Engineer: This site mixes greasy helical surface with charged and polar side chains. How can a nanobody cover the first without burying the second unpaired? The target is an HTH hxlR-type domain-containing protein from Pseudomonadota.

Target sequence: MSKLFDITLREDRVLLDLLGDKWTILVFGSLCDHQGRRRFNAIRRDISGISQKSLIQCLRRLERNGLVKRHVIDTAPLGVEYSFTELGRTLNEPVSSLLAWTAAYGGAVRAAQNAHDERISTFEQRDSRQSA

Starting nanobody: EVQLVESGGGLVQAGGSLRLSCAASGRTLGIYRIGWFRQAPGKERTFVARINFIGGITYYADSVKGRFTISRDNAKNTVYLQMNSLKPEDTAIYYCAAKKFSFNSNDYDYWGQGTQVTVSS

Here is the predicted structure of the unmutated complex.
């Protein structure tokens, strides 16, 4: 049991961590909105709240895993553009399926969160009065 | 399957305001790119505004920038187009369209029937 879990966590963890990064899905969205190809500064503007450092780190991970390709563009000033690779485009099905699930069940998940938080708040309020 | 229904069109004097609504049934719009398009009599359908997937970044045609605002209300599963400082040139049928997330296509998948906006001088 622990050997199987250790293997799965190590070997697939890099891919799961990549897909679970909060910026990765938004970078995919930016690229998808622009025919799978977009300049670095435009991607940064598309993603509210992302720092340049975070975007660089995210794009480098995607590039290292063969999911996007970096292009230097001979413009004034010199530009950098990113696009999906053929391998990157294979993520269309799993990412689309995950987003479809969130669209279908996100409301139910939020309702469960609220119900849980109300129960915990109630217990904490009663426990506090009893402790006093 | 998403069905889109536009509402809020009508007749308004130049300088006035209207708010268009695009309500969806069947699925939530939270992960869809939603666009507004318009078609004036005898002309091709043109882009007006869009709100992108997760993150909610907005884009506008130059002709409406500063006057129109697109927004999303996920609780009501509705996207709005607030149209201020309306001009006779804004007269058109306004269409709402939705594009599901896809690495492989840029086409909008679902279109509403349209709502007429008429701006009189």
């Amino acid at each position: 049991m622990s050997k199987l879990f250790d293997i799965t966590l190590r070997e697939d963890r890099v891919l799961l961590d990549l897909l679970g990064d909060k910026w990765t899905i938004l970078v995919f969205g930016s690229l998808c909105d622009h025919q799978g190809r977009r300049r670095f500064n435009a991607i940064r503007r598309d993603i509210s709240g992302i720092s340049q450092k975070s975007l660089i780190q995210c794009l480098r991970r995607l590039e290292r895993n063969g999911l996007v390709k970096r292009h230097v563009i001979d413009t004034a000033p010199l530009g950098v553009e990113y696009s999906f690779t053929e391998l990157g485009r294979t993520l269309n099905e799993p990412v689309s399926s995950l987003l479809a699930w969130t669209a279908a069940y996100g409301g139910a998940v939020r309702a469960a969160q609220n119900a849980h938080d109300e129960r915990i708040s109630t217990f904490e309020q009663r426990d506090s009065r009893q402790s006093a | 399957e998403v069905q889109l229904v536009e509402s809020g069109g009508g007749l308004v004097q130049a300088g006035g305001s209207l708010r268009l609504s695009c309500a969806a049934s069947g699925r939530t719009l939270g992960i869809y790119r939603i666009g507004w398009f318009r078609q004036a009599p005898g002309k091709e359908r043109t882009f007006v505004a869009r709100i992108n997937f997760i993150g909610g970044i907005t884009y506008y045609a130059d002709s409406v920038k500063g006057r129109f605002t697109i927004s999303r209300d996920n609780a009501k599963n509705t996207v709005y187009l607030q149209m201020n400082s309306l001009k006779p040139e804004d007269t058109a049928i306004y269409y709402c369209a939705a594009k599901k997330f896809s690495f492989n296509s840029n086409d909008y998948d679902y279109w509403g029937q349209g709502t007429q906006v008429t701006v009189s001088s």

Analyst: Its binding loops, the CDRs, have to supply both kinds of chemistry. Every structure and verdict here comes from computation, and none from measurement. Numbering runs sequentially along each chain, without an antibody scheme.

Engineer: Step 1 changes the binder's CDR3, with F to M at position 103 and N to Y at position 104. What happens?

Analyst: The pair is computed to be favorable and becomes the current lead. M103 keeps most of the phenylalanine's packing, including target F28, C32, F84 and L91, and its backbone hydrogen bonds to target R89 and N92. Where N104 only grazed those last two, Y104 lies against them and hydrogen-bonds to the R89 backbone. Flexible methionine and a broad ring plausibly both fit, but their contributions can't be separated.

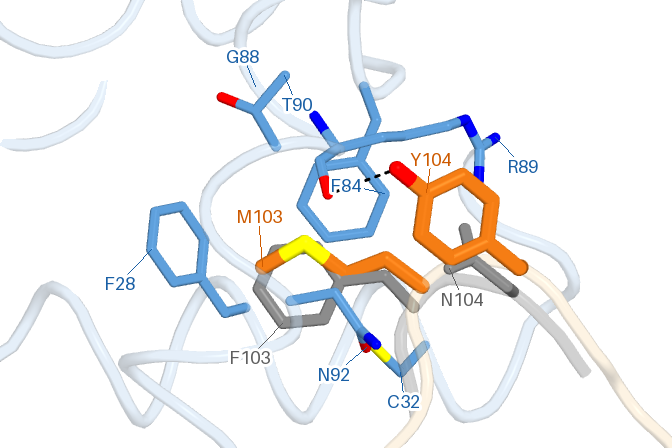
F to M at position 103 and N to Y at position 104 near target F28, F84, R89 and N92, with old side chains gray, new ones orange and target residues blue. These views use one predicted model apiece and draw its polar contacts as dashes; the description keeps to bonds found in a majority of the models.

Engineer: Step 2 is G to L at position 55, in CDR2. How does it fare?

Analyst: It is computed to be favorable, so it is carried forward. Glycine had no steady contact, whereas leucine rests on target L26, S30 and D46, probably covering unused surface. The pose also shifts: binder R50 gains a salt bridge to target D33, while binder I31 and F53 lose packing. The benefit may therefore extend beyond the leucine itself.

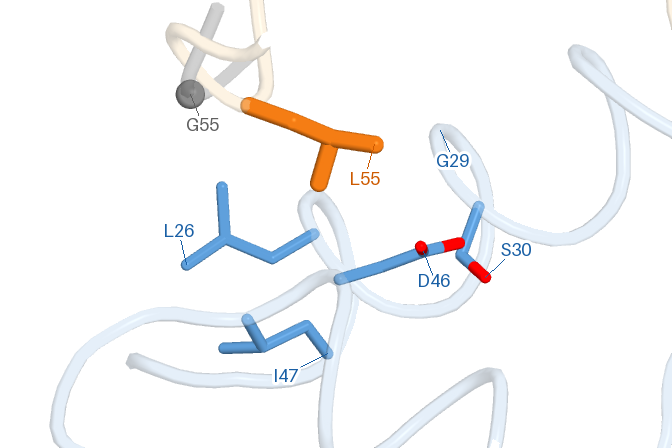
G to L at position 55, with target L26, S30 and D46.

Engineer: Step 3 combines T to L at position 28 in CDR1 with I to S at position 54 and Y to F at position 59 in CDR2. And the result?

Analyst: The set is computed to be unfavorable and is dropped. Position 28 makes no steady contact either way. S54 still touches target L99 and adds hydrogen bonds, but leaves target G29. F59 lacks the hydroxyl that bonded to target H34 and D46, and the binder's R50 salt bridge disappears. Those polar losses could explain it, though no mutation is tested alone.

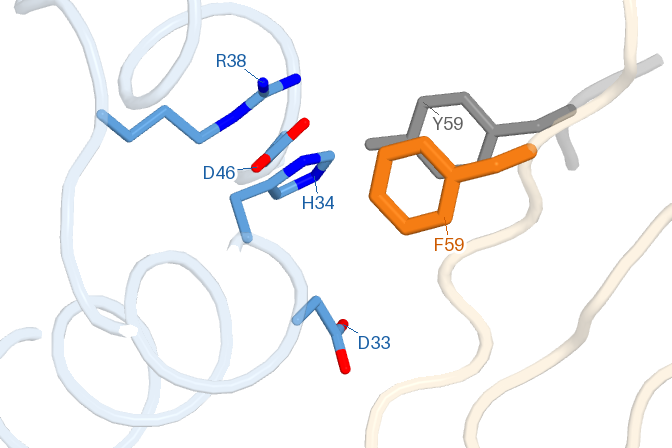
Y to F at position 59, with target D33, H34, R38 and D46.

Engineer: What about step 4, M to F at position 103 with Y to S at position 104?

Analyst: That is computed to be strongly unfavorable, and the current lead stays. F103 fills much the same pocket but loses its backbone bond to target R89. Serine gives up the tyrosine's hold on target R89 and N92, presumably being too short. Both mutations loosen the same patch.

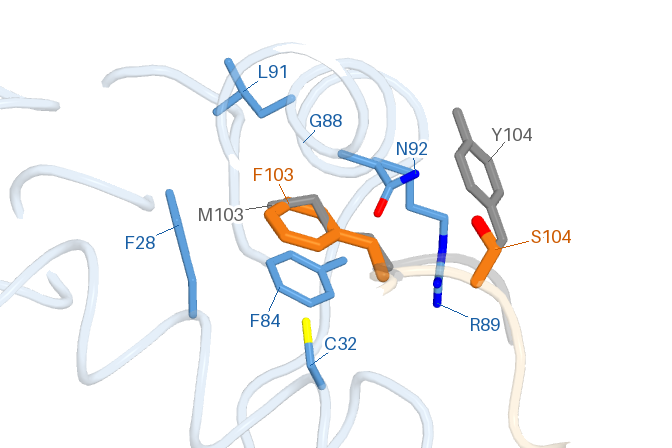
M to F at position 103 and Y to S at position 104, with target F28, F84, R89 and N92.

Engineer: Step 5 is L to E at position 29, in CDR1. How does that come out?

Analyst: Glutamate is computed to be favorable and joins the current lead. Leucine touched target A104, and E29 touches both A100 and A104. Binder Y32 also settles against target G29 and C32. No salt bridge appears for E29, so a better-seated loop is a likelier explanation than charge pairing.

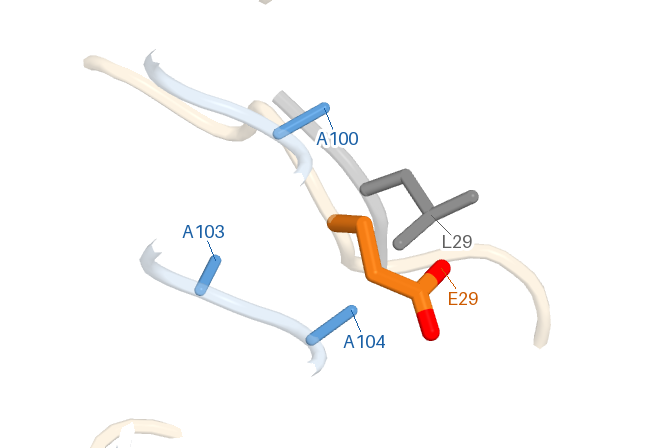
L to E at position 29, with target A100, A103 and A104.

Engineer: Step 6 brings R to L at position 50 and Y to F at position 59 in CDR2, plus Y to P at position 104. What follows?

Analyst: Together they are computed to be strongly unfavorable, and none is kept. The variant has no reliable placement, so only the old contacts can guide us. Leucine cannot replace R50's salt bridge to target D33, phenylalanine cannot make Y59's hydrogen bonds to target H34, R38 and D46, and proline removes the ring against target R89. Any of these could matter.

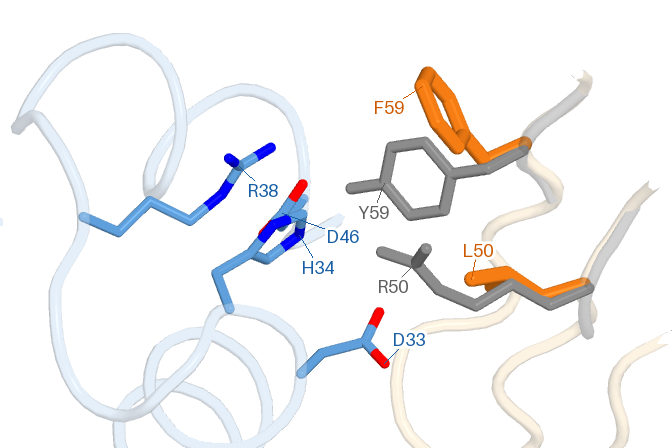
Y to F at position 59 and R to L at position 50, overlaid on the earlier pose, with target D33, H34, R38 and D46.

Engineer: And step 7, with R to H at position 50, L to D at position 55 and Y to W at position 104?

Analyst: This trio is computed to be strongly unfavorable and is discarded. Its binding arrangement is too uncertain to read. Histidine is shorter than arginine and mostly uncharged, making it a poorer partner for target D33. Aspartate would put charge by target L26 and near the acidic D46, and tryptophan lacks tyrosine's hydroxyl. The blame remains unassigned.

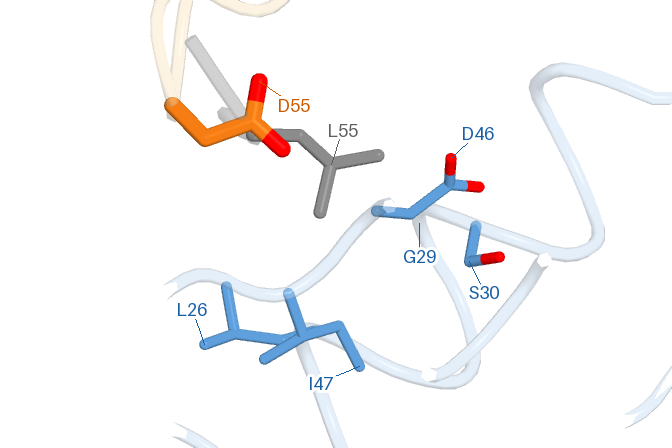
L to D at position 55, overlaid on the earlier pose, with target L26, S30 and D46.

Engineer: Step 8 pairs R to Q at position 33 in CDR1 with F to Y at position 101 in CDR3. What is predicted?

Analyst: The outcome is computed to be strongly unfavorable, with no dependable pose, so the current lead stands. Glutamine removes the charge that binder R33 paired with target D33. F101 sat among target C32, V95, S96 and L99, a largely nonpolar patch where an added hydroxyl might lack room or a partner.

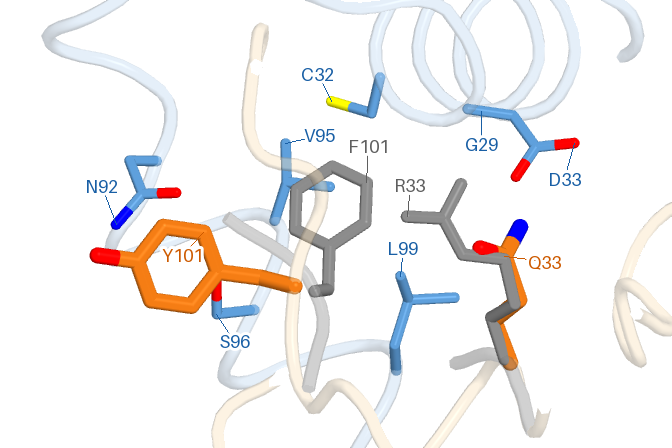
F to Y at position 101 and R to Q at position 33, overlaid on the earlier pose, with target C32, D33, V95 and L99.

Engineer: Step 9 makes I to L at position 54 and I to T at position 57, both in CDR2. Where does that leave us?

Analyst: With a new current lead, because the pair is computed to be favorable. L54 keeps the contact with target L99 and also reaches L26, perhaps through its different branching. T57 touches target D46 as isoleucine did, and a small polar group may be more comfortable beside that acid.

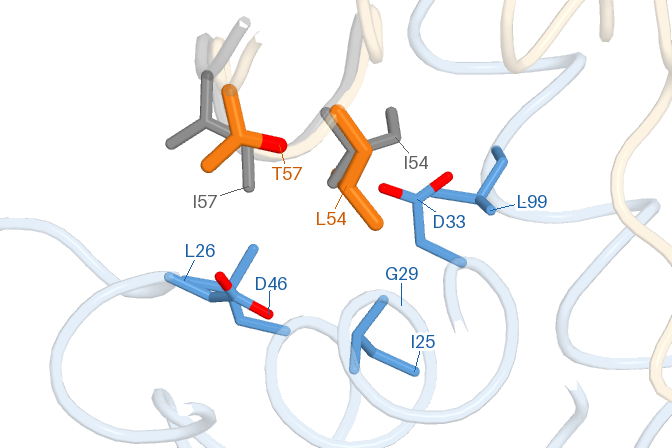
I to L at position 54 and I to T at position 57, with target L26, D46 and L99.

Engineer: Step 10 is Y to V at position 32, in CDR1. What does it do?

Analyst: It is computed to be about neutral and isn't adopted. Tyrosine packed against target G29, C32 and D33 and bonded to the G29 and D33 backbones, while valine only brushes target L99. The contacts don't explain why losing so much costs so little.

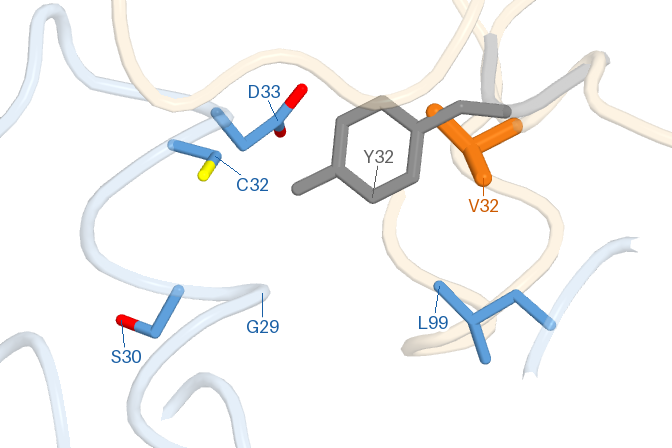
Y to V at position 32, with target G29, C32, D33 and L99.

Engineer: How about step 11, N to S at position 52 and L to I at position 54, in CDR2?

Analyst: These are computed to be unfavorable, so N52 and L54 remain. Serine still hydrogen-bonds to target D33 but no longer packs against it. Isoleucine exchanges target L26 and L99 for G29, and binder Y32 loses its backbone partners. Thinner packing at either mutated position may be responsible.

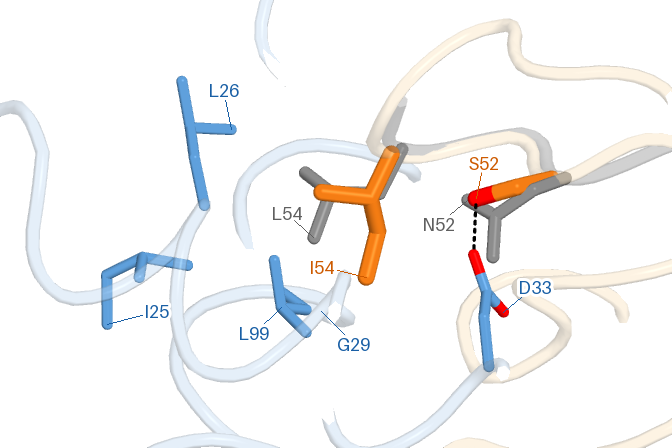
L to I at position 54 and N to S at position 52, with target L26, G29, D33 and L99.

Engineer: Step 12 is T to Y at position 57. What is the verdict?

Analyst: Tyrosine is computed to be unfavorable here, and threonine stays. Y57 keeps the contact with target D46 and adds hydrogen bonds to target D33 and H34. However, binder R50 loses its bond to the D33 backbone, and binder N52 stops packing on D33. The bulky ring seems to crowd existing partners.

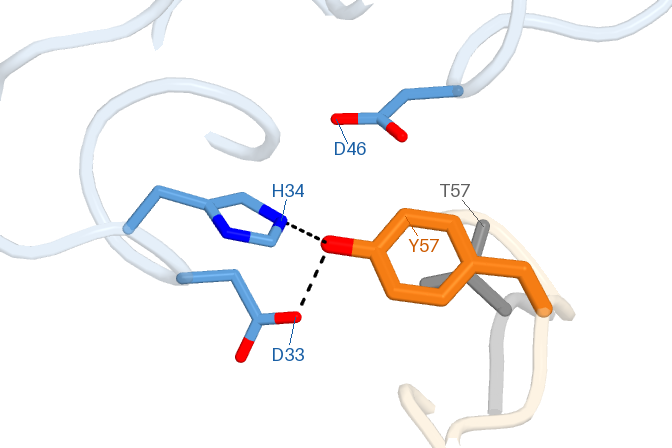
T to Y at position 57, with target D33, H34 and D46.

Engineer: Step 13 has G to M at position 30 in CDR1 and L to Q at position 54. How do they compare?

Analyst: They are computed to be roughly neutral, leaving the current lead unchanged. Methionine, like glycine, scarcely reaches target A100. Glutamine preserves leucine's contacts with target L26 and L99, which suggests that reach matters more at position 54 than being strictly nonpolar.

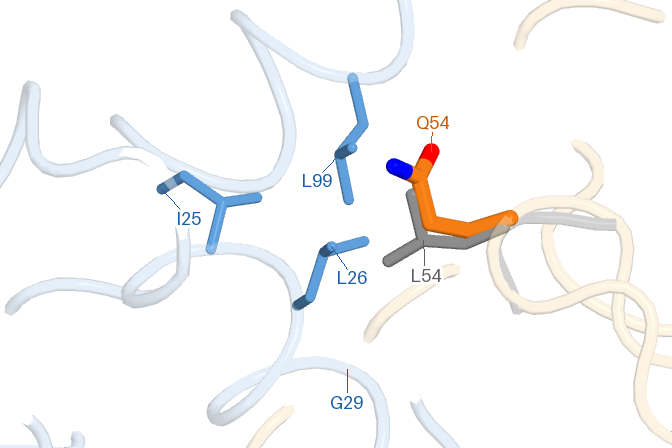
L to Q at position 54, with target L26 and L99.

Engineer: Step 14 is Y to L at position 32 with M to F at position 103. What comes of it?

Analyst: The combination is computed to be unfavorable and is set aside. L32 gives up the tyrosine's hydrogen bonds and only skims target C32 and D33. F103 retains all of methionine's contacts and adds target G88. Since valine was tolerated at 32, the rigid ring at 103 is a suspect, but the contacts don't show why, and leucine may behave differently from valine.

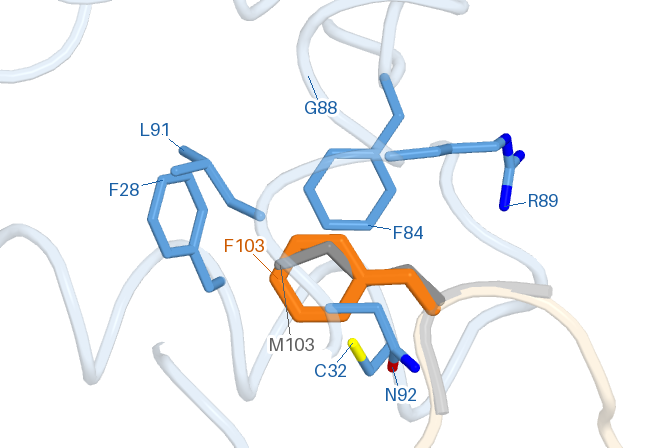
M to F at position 103, with target F28, C32, F84 and G88.

Engineer: Step 15 combines G to S at position 30 and Y to F at position 32 with N to D at position 106, in CDR3. What is the outcome?

Analyst: All three together are computed to be favorable and are kept. S30 has no steady contact, F32 retains the packing on target G29, C32 and D33 without tyrosine's hydrogen bonds, and D106 touches target Q35 as asparagine did. No new contact accounts for the gain, though serine might stiffen the loop.

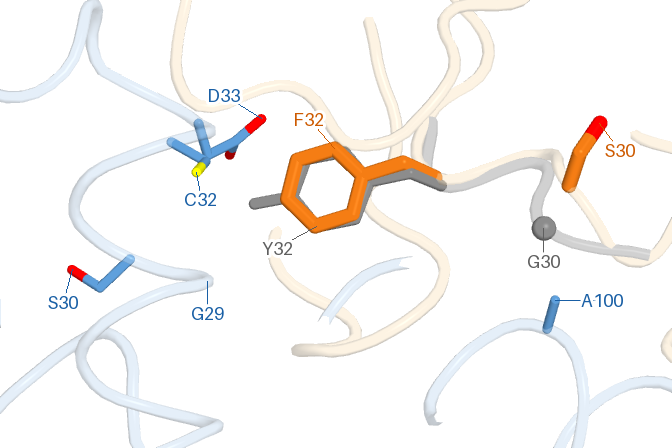
Y to F at position 32 and G to S at position 30, with target G29, C32, D33 and A100.

Engineer: Which design is best overall?

Analyst: The one from step 15, which has a confidently modelled interface and is computed to be far more favorable than the start.

Final nanobody: EVQLVESGGGLVQAGGSLRLSCAASGRTESIFRIGWFRQAPGKERTFVARINFLLGTTYYADSVKGRFTISRDNAKNTVYLQMNSLKPEDTAIYYCAAKKFSMYSDDYDYWGQGTQVTVSS

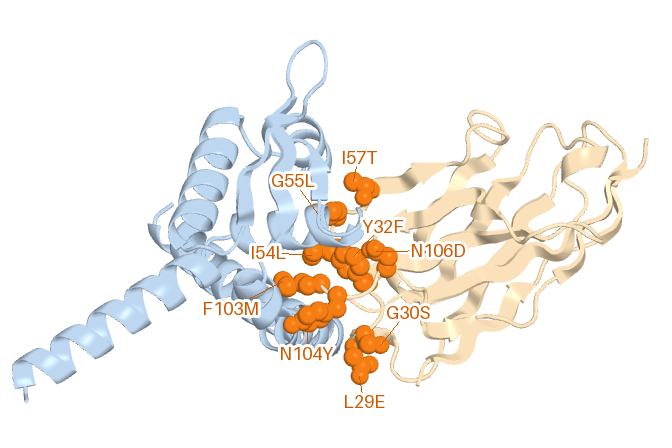
The whole final complex, with the target pale blue, the binder pale orange and side chains that differ from the start as orange spheres.

Engineer: So what does this target want from a binder?

Analyst: The predictions favor a polar network beside close packing. Binder R33 and R50 supply positive charge to target D33, N52 hydrogen-bonds to it, and Y59 offers a hydroxyl to target H34, R38 and D46. In CDR3, they favor a nonpolar ring at 101 by target V95 and L99, flexible methionine at 103 by target F28 and F84, and tyrosine at 104 by target R89 and N92.

Around that core, they favor leucine at 55, a side chain at 54 that spans target L26 and L99, small threonine at 57 and glutamate at 29. Positions 30 and 32 look more tolerant. Avoid a bulky ring at 57, and be wary of removing either arginine or the hydroxyl at 59, or of shrinking 104, although those warnings rest on combined mutations.